The surface that this minibinder covers on the cell division protein BolA from Psittacicella has two parts. One is a helical face bearing leucine, methionine, glutamine and lysine side chains. Beside it lie strands that offer exposed backbone, histidines and a glutamate. All structures and outcomes described here come from computational prediction, and none is measured.

Target sequence: MEDLISRIGEELKKLDLIDFKVFLESNHVTIVAVSELFTDMSLLKKQQYIMRATKPFLASGEIHAVHIKAFTPEQWKVEKFQYQ

Starting binder, 65 residues: SEAYRRAVERAATRMIRRLAERGEHEKAAFLREVLRAVERSDDEDLLMLLANLVENYASQIRRQQ

In silico complex, binder last:
Amino acid sequence: MEDLISRIGEELKKLDLIDFKVFLESNHVTIVAVSELFTDMSLLKKQQYIMRATKPFLASGEIHAVHIKAFTPEQWKVEKFQYQ
Amino acid sequence: SEAYRRAVERAATRMIRRLAERGEHEKAAFLREVLRAVERSDDEDLLMLLANLVENYASQIRRQQ
Repeated sequence: MEDLISRIGEELKKLDLIDFKVFLESNHVTIVAVSELFTDMSLLKKQQYIMRATKPFLASGEIHAVHIKAFTPEQWKVEKFQYQ
Repeated sequence: SEAYRRAVERAATRMIRRLAERGEHEKAAFLREVLRAVERSDDEDLLMLLANLVENYASQIRRQQ
């Protein structure tokens, strides 16, 4: 469903993110998220922060898992070439 | 549910062992950190995160085979 990626994107827009990308792979979703907030977050906090936006879709069964890739803007300068 | 929580905790324990056996020590350590947090909390969102991570790592292992 084309709407699923768009609907996930709408939830991500509510977060304090500079940029994000959503990739659907079967019933798994990969979210790339870029934010200055991640500079001071542990890996667990980054996971929790993004998981809040995806919770409705996991709860409904529309997706089975979310792979979260969280980057600061500085990290993103290099990492972005892996997600074209 | 308590049964679901126990099932997720057991799956996480098995996945930690699988990751360690595969040399994925950073992932194993992180999953262990989350499992310990789940064991000390009633937070259902944290349990959902643990279940999500177990599925992520299982999927990654399947793709490498």

In the starting model, the binder's second helix sets Phe30 against the helical face. Its third helix spans both parts, with Asp45, Met48 and Leu49 on the helical face, Asn52 and Asn56 hydrogen-bonded to the backbone of target Val66, and Arg63 paired with target Glu25. This design is the current lead as the trials begin.

The first trial, L46H, replaces a third-helix leucine that only grazes target Leu44 and Gln48. Compared with the current lead, it is predicted to reduce affinity sharply. No reliable binding arrangement emerges, so the cause is uncertain, but a rigid, polar ring may fit poorly here.

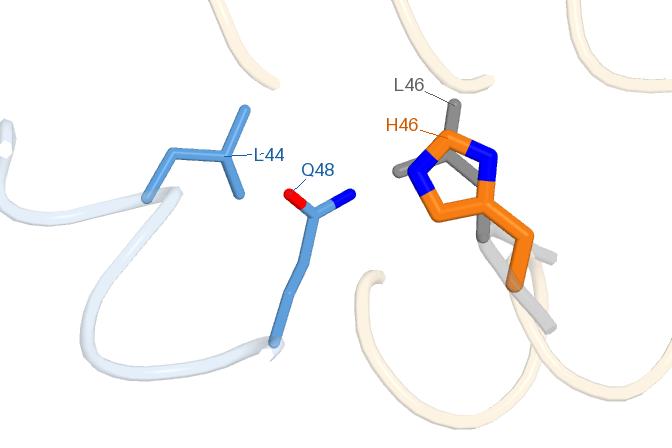
Binder replacement L46H, with the old side chain in gray, the new one in orange, and target Leu44 and Gln48 in blue. Each close-up shows one of several predicted models, with close polar atoms joined by dashes; the discussion ignores those that don't recur across predictions.

L46S puts a small hydroxyl-bearing side chain in the same spot beside target Leu44 and Gln48. Its effect on modelled binding is detrimental. The serine hydrogen-bonds to Gln48, but binder Asp45 loses its packing against target Lys55, as does binder Leu49 against target Met51. The new bond apparently fails to pay for a looser fit nearby.

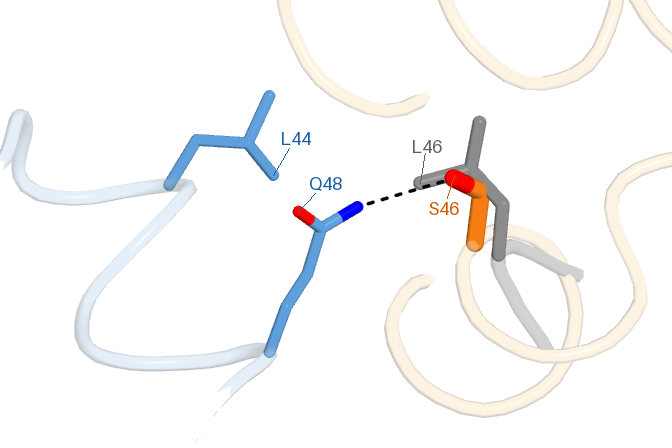
L46S beside target Leu44 and Gln48.

F30W enlarges the second-helix ring that rests on target Leu43, Leu44 and Gln47. The computed binding call is a large loss. The binder can no longer be placed with confidence, perhaps because the indole is too broad for a site that accommodates a phenyl ring.

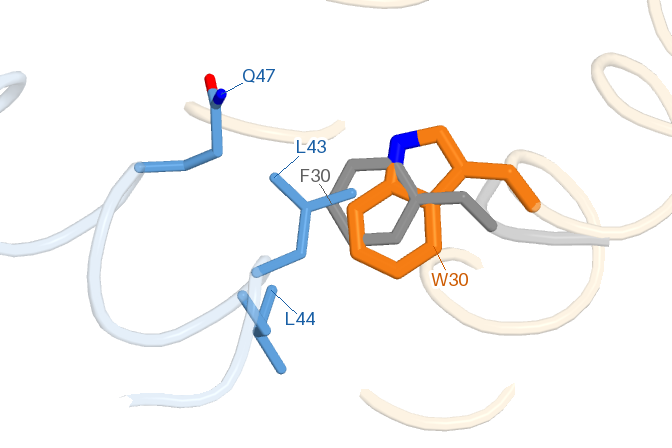
F30W with target Leu43, Leu44 and Gln47.

M48F exchanges a flexible third-helix side chain, lying across target Met51, Lys55 and Leu58, for an aromatic one. Taken on its own, it appears to disfavor binding in the model. The phenylalanine keeps only the Lys55 contact, which suggests that a stiff ring cannot follow this surface as methionine does.

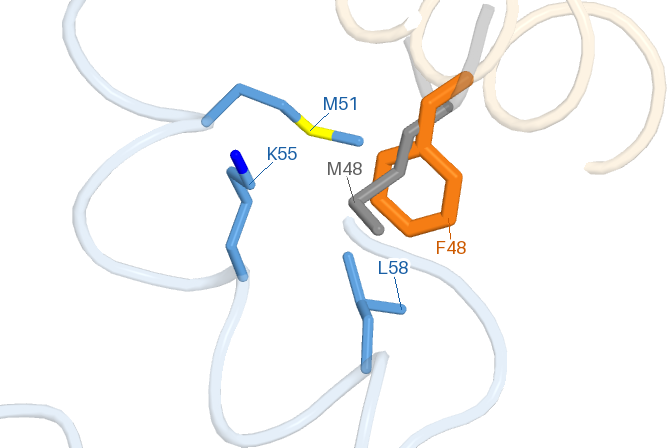
M48F with target Met51, Lys55 and Leu58.

D45E lengthens the binder acid that leans on target Lys55 and forms a salt bridge with it. The replacement is predicted to reduce affinity. Glutamate retains both interactions and adds a salt bridge to target Arg52, so the contacts do not explain the decline.

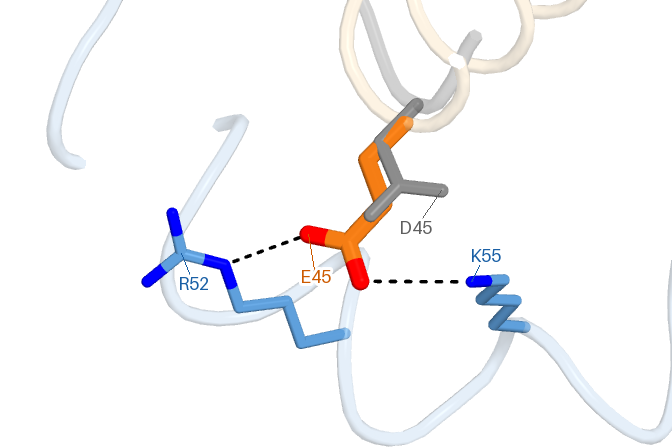
D45E near target Arg52 and Lys55.

F30M trades the binder's ring on target Leu43, Leu44 and Gln47 for a slender nonpolar chain. The effect on predicted binding is strongly detrimental, and the complex has no dependable geometry. Since tryptophan also fares badly, the position probably depends on the size and shape of phenylalanine as well as its hydrophobicity.

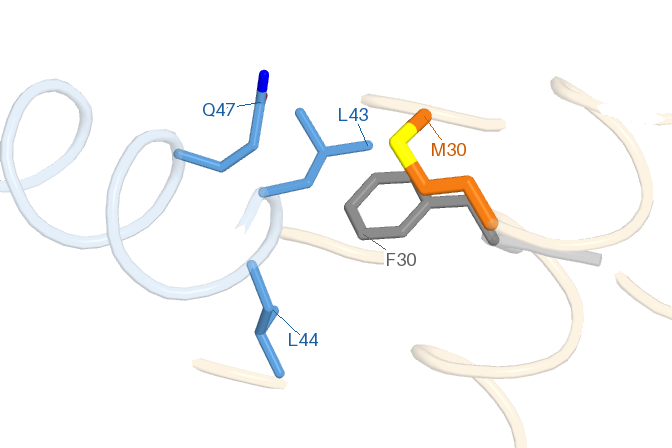
F30M with target Leu43, Leu44 and Gln47.

M48Q introduces an amide of similar length where the binder's methionine meets target Met51, Lys55 and Leu58. The prediction for binding is a loss. Glutamine still reaches Met51 and Leu58 but gives up Lys55, and its polar tip is probably a poor partner for these nonpolar neighbors.

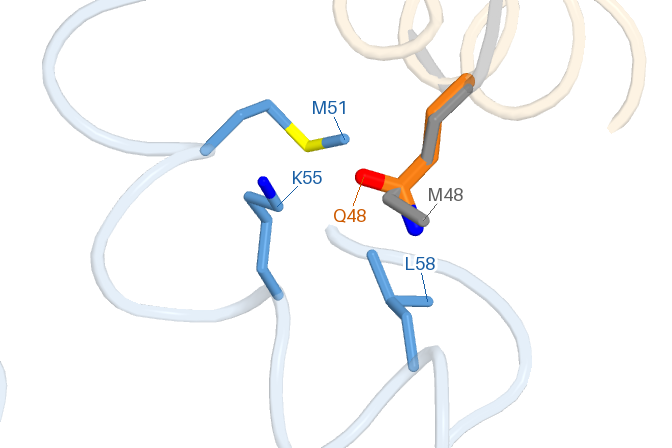
M48Q with target Met51, Lys55 and Leu58.

L49A trims to a methyl group the third-helix leucine that sits against target Gln47 and Met51. By itself, it appears to disfavor modelled binding heavily. The prediction settles on no clear placement, plausibly because alanine leaves a hollow in the middle of the interface.

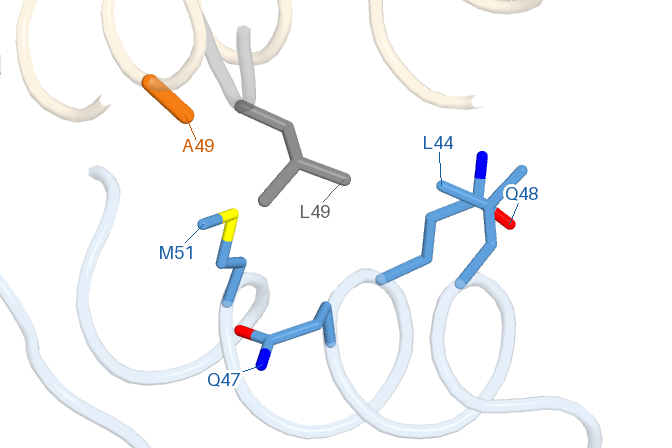
L49A among target Leu44, Gln47, Gln48 and Met51.

L46F brings a large nonpolar ring to the binder position that skims target Leu44 and Gln48. Relative to the current lead, it is expected to weaken affinity greatly. There is no trustworthy complex to inspect, but the similar result with histidine suggests that rings are unwelcome here, whether polar or not.

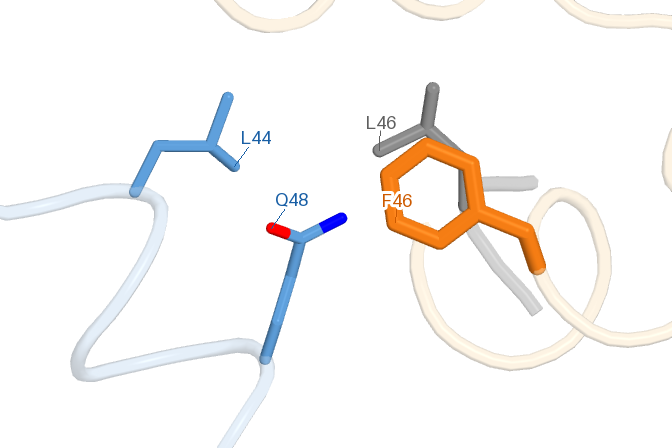
L46F, laid onto the earlier design's pose, beside target Leu44 and Gln48.

L46V shortens that same leucine near target Leu44 and Gln48 while keeping it aliphatic. The computed effect on binding is unfavorable. Valine retains only a faint touch on Gln48. Leucine outperforms every alternative tried here, possibly because it reaches toward Leu44 without the bulk of a ring.

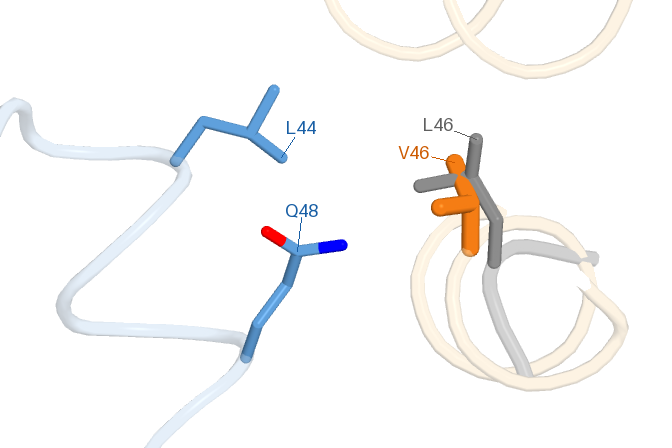
L46V beside target Leu44 and Gln48.

L49V places a shorter, beta-branched side chain where the binder's leucine meets target Gln47 and Met51. The predicted binding call is a large gain, and the variant becomes the current lead. Valine keeps Met51 and exchanges Gln47 for Gln48. Binder Val34 and Leu46 now both press on target Leu44, while binder Glu55 loses its hydrogen bond to target His28. A likely reading is that valine lets the helices settle closer to Leu44 while filling space that alanine leaves empty.

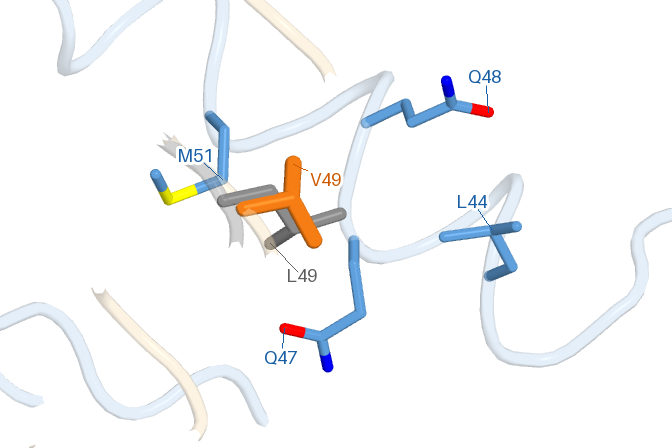
L49V among target Leu44, Gln47, Gln48 and Met51.

E55D shortens a third-helix glutamate that, in the current lead, lies against target Ala65. Taken alone, it appears to disfavor binding strongly in the model. Aspartate makes only glancing contact with target His64 and Ala65. Reduced reach may contribute, although so modest a change in contacts hardly accounts for the size of the loss.

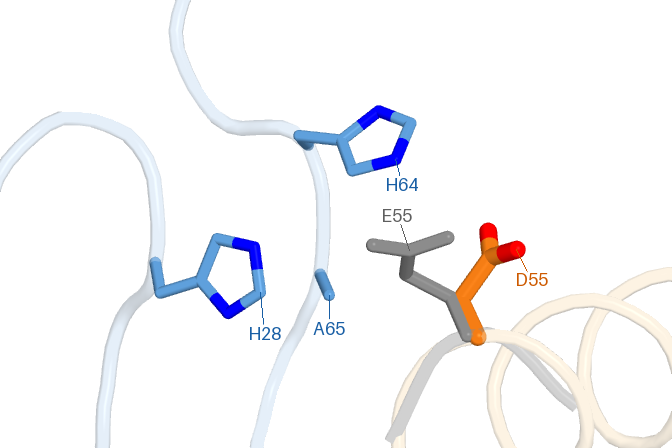
E55D near target His28, His64 and Ala65.

A37L enlarges a second-helix alanine that has no consistent contact with the target. It is predicted to enhance affinity and is carried forward alongside L49V. The leucine merely brushes target Leu44. It may extend the nonpolar rim of the interface or steady the binder's own helices, but the contacts leave the reason open.

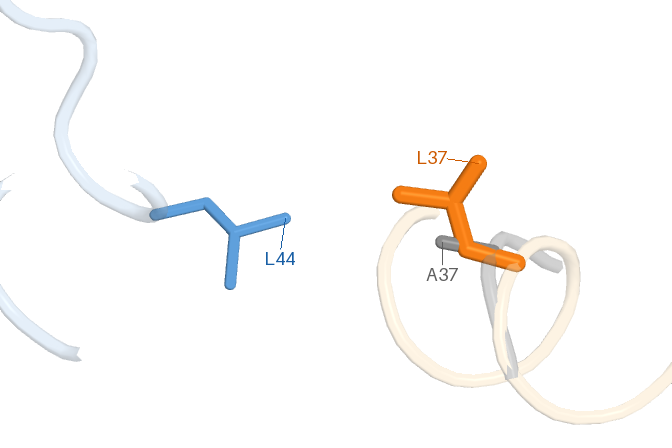
A37L beside target Leu44.

N56Q lengthens the binder amide that hydrogen-bonds to the backbone of target Val66 and rests on target His67. The effect on modelled binding is detrimental. Glutamine keeps the His67 contact but loses the hydrogen bond, and its longer, more mobile chain presumably offers nothing in return.

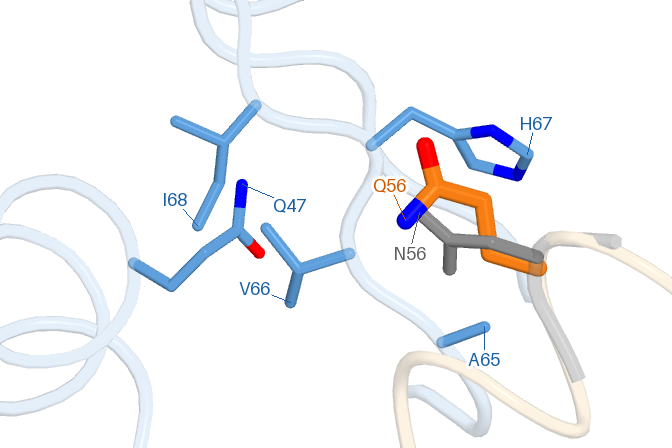
N56Q with target Gln47, Ala65, Val66, His67 and Ile68.

M48Q is now tried in the binder carrying Val49 and Leu37, where the methionine still spans target Met51, Lys55 and Leu58. The computed call is a large loss of binding. This time no credible docking remains, which reinforces the inference that the patch needs a nonpolar partner.

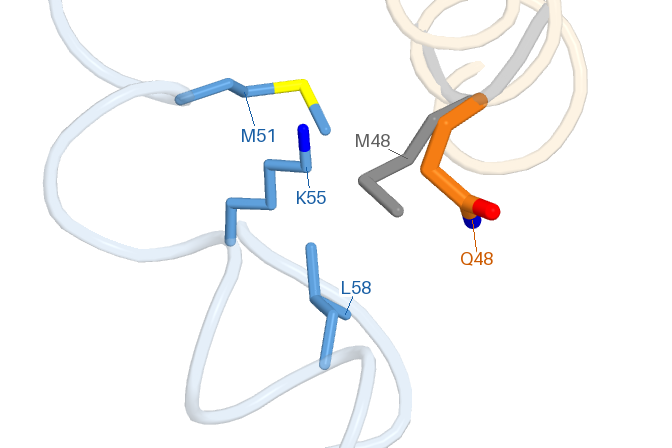
M48Q, laid onto the earlier design's pose, with target Met51, Lys55 and Leu58.

N56V substitutes a compact nonpolar side chain for the binder asparagine that engages target His67 and the Val66 backbone. On its own, it appears to favor predicted binding, and it joins the current lead. Valine stays against His67 without the hydrogen bond. Glutamine loses the same bond with the opposite result, so that bond alone cannot decide the outcome. Valine may succeed by being less mobile and cheaper to remove from water.

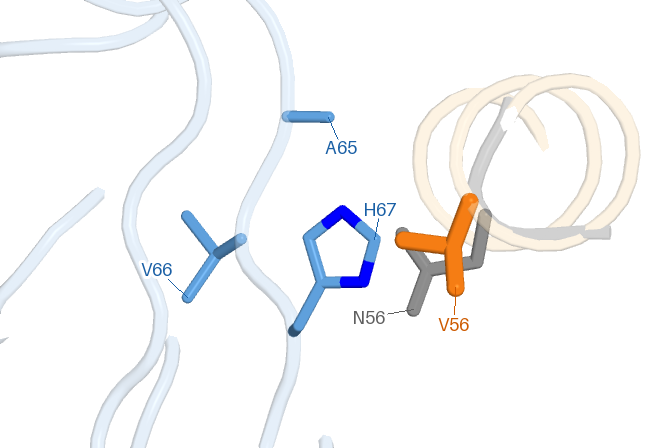
N56V with target Ala65, Val66 and His67.

V49I adds a carbon to the binder valine, whose steady partner in the current lead is target Met51. The replacement is predicted to leave affinity about the same, and valine is retained. Isoleucine reaches target Gln47 and Gln48 as well as Met51, but packing is lost between binder Leu46 and target Leu44 and between binder Met48 and target Met51. The gains and losses seem to cancel.

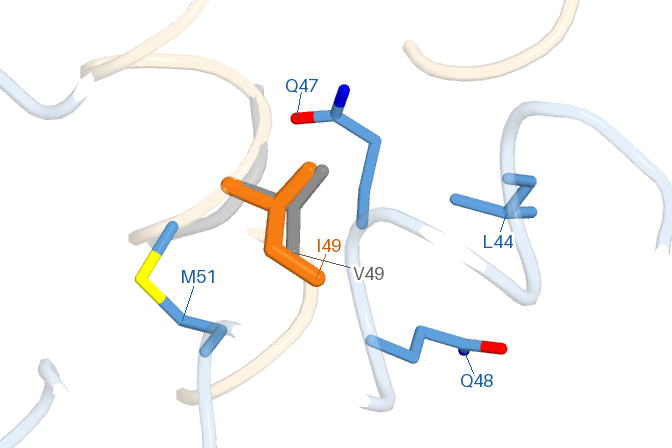
V49I among target Leu44, Gln47, Gln48 and Met51.

E55R reverses the charge of the binder glutamate, now in only light contact with target His28, His64 and Ala65. The effect on computed binding is roughly neutral, and the current lead stands. Arginine lies against His64 and hydrogen-bonds to its backbone. Set beside the aspartate result in an earlier lead, this suggests that length matters more than charge here.

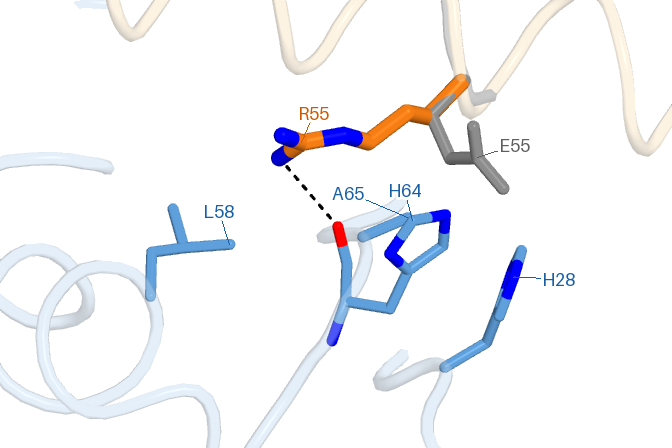
E55R near target His28, Leu58, His64 and Ala65.

The best design overall carries A37L, L49V and N56V. Its interface is modelled with confidence, and it is predicted to bind far better than the starting binder.

Final sequence: SEAYRRAVERAATRMIRRLAERGEHEKAAFLREVLRLVERSDDEDLLMVLANLVEVYASQIRRQQ

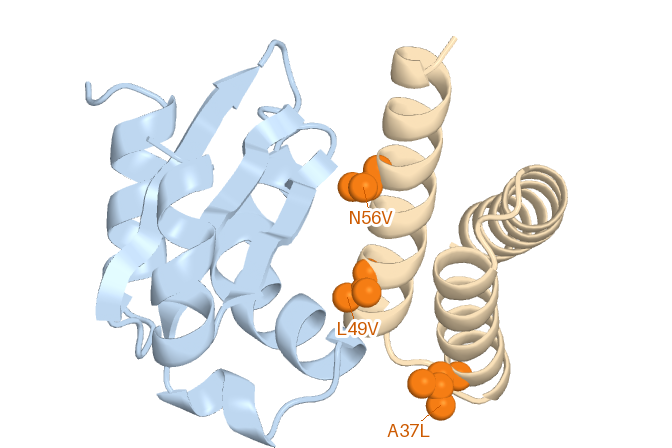
The whole final complex, with the target in pale blue, the binder in pale orange, and the side chains that differ from the start as orange spheres.

Against the helical face of BolA, the predictions favor nonpolar side chains of closely matched size. Binder Phe30 covers target Leu43 and Leu44, binder Leu46 also meets Leu44, and binder Leu37 sits at the rim. Binder position 48 suits a flexible methionine spanning target Met51, Lys55 and Leu58, while position 49 prefers a beta-branched valine or isoleucine against Met51. Binder Asp45 borders this region with a salt bridge to target Lys55.

On the strand side, the predictions favor a compact valine at binder position 56 against target His67, and a long side chain of either charge at position 55. Binder Asn52 keeps its hydrogen bond to the target Val66 backbone, and binder Arg63 its salt bridge to target Glu25, although no trial tests either.

In the binder, the predictions argue against tryptophan or methionine at 30, glutamate at 45, rings or shorter side chains at 46, an aromatic or amide at 48, alanine at 49, aspartate at 55 and glutamine at 56. An added hydrogen bond or salt bridge brings no predicted gain in these trials, whereas each retained replacement installs an aliphatic side chain that appears to fit its site.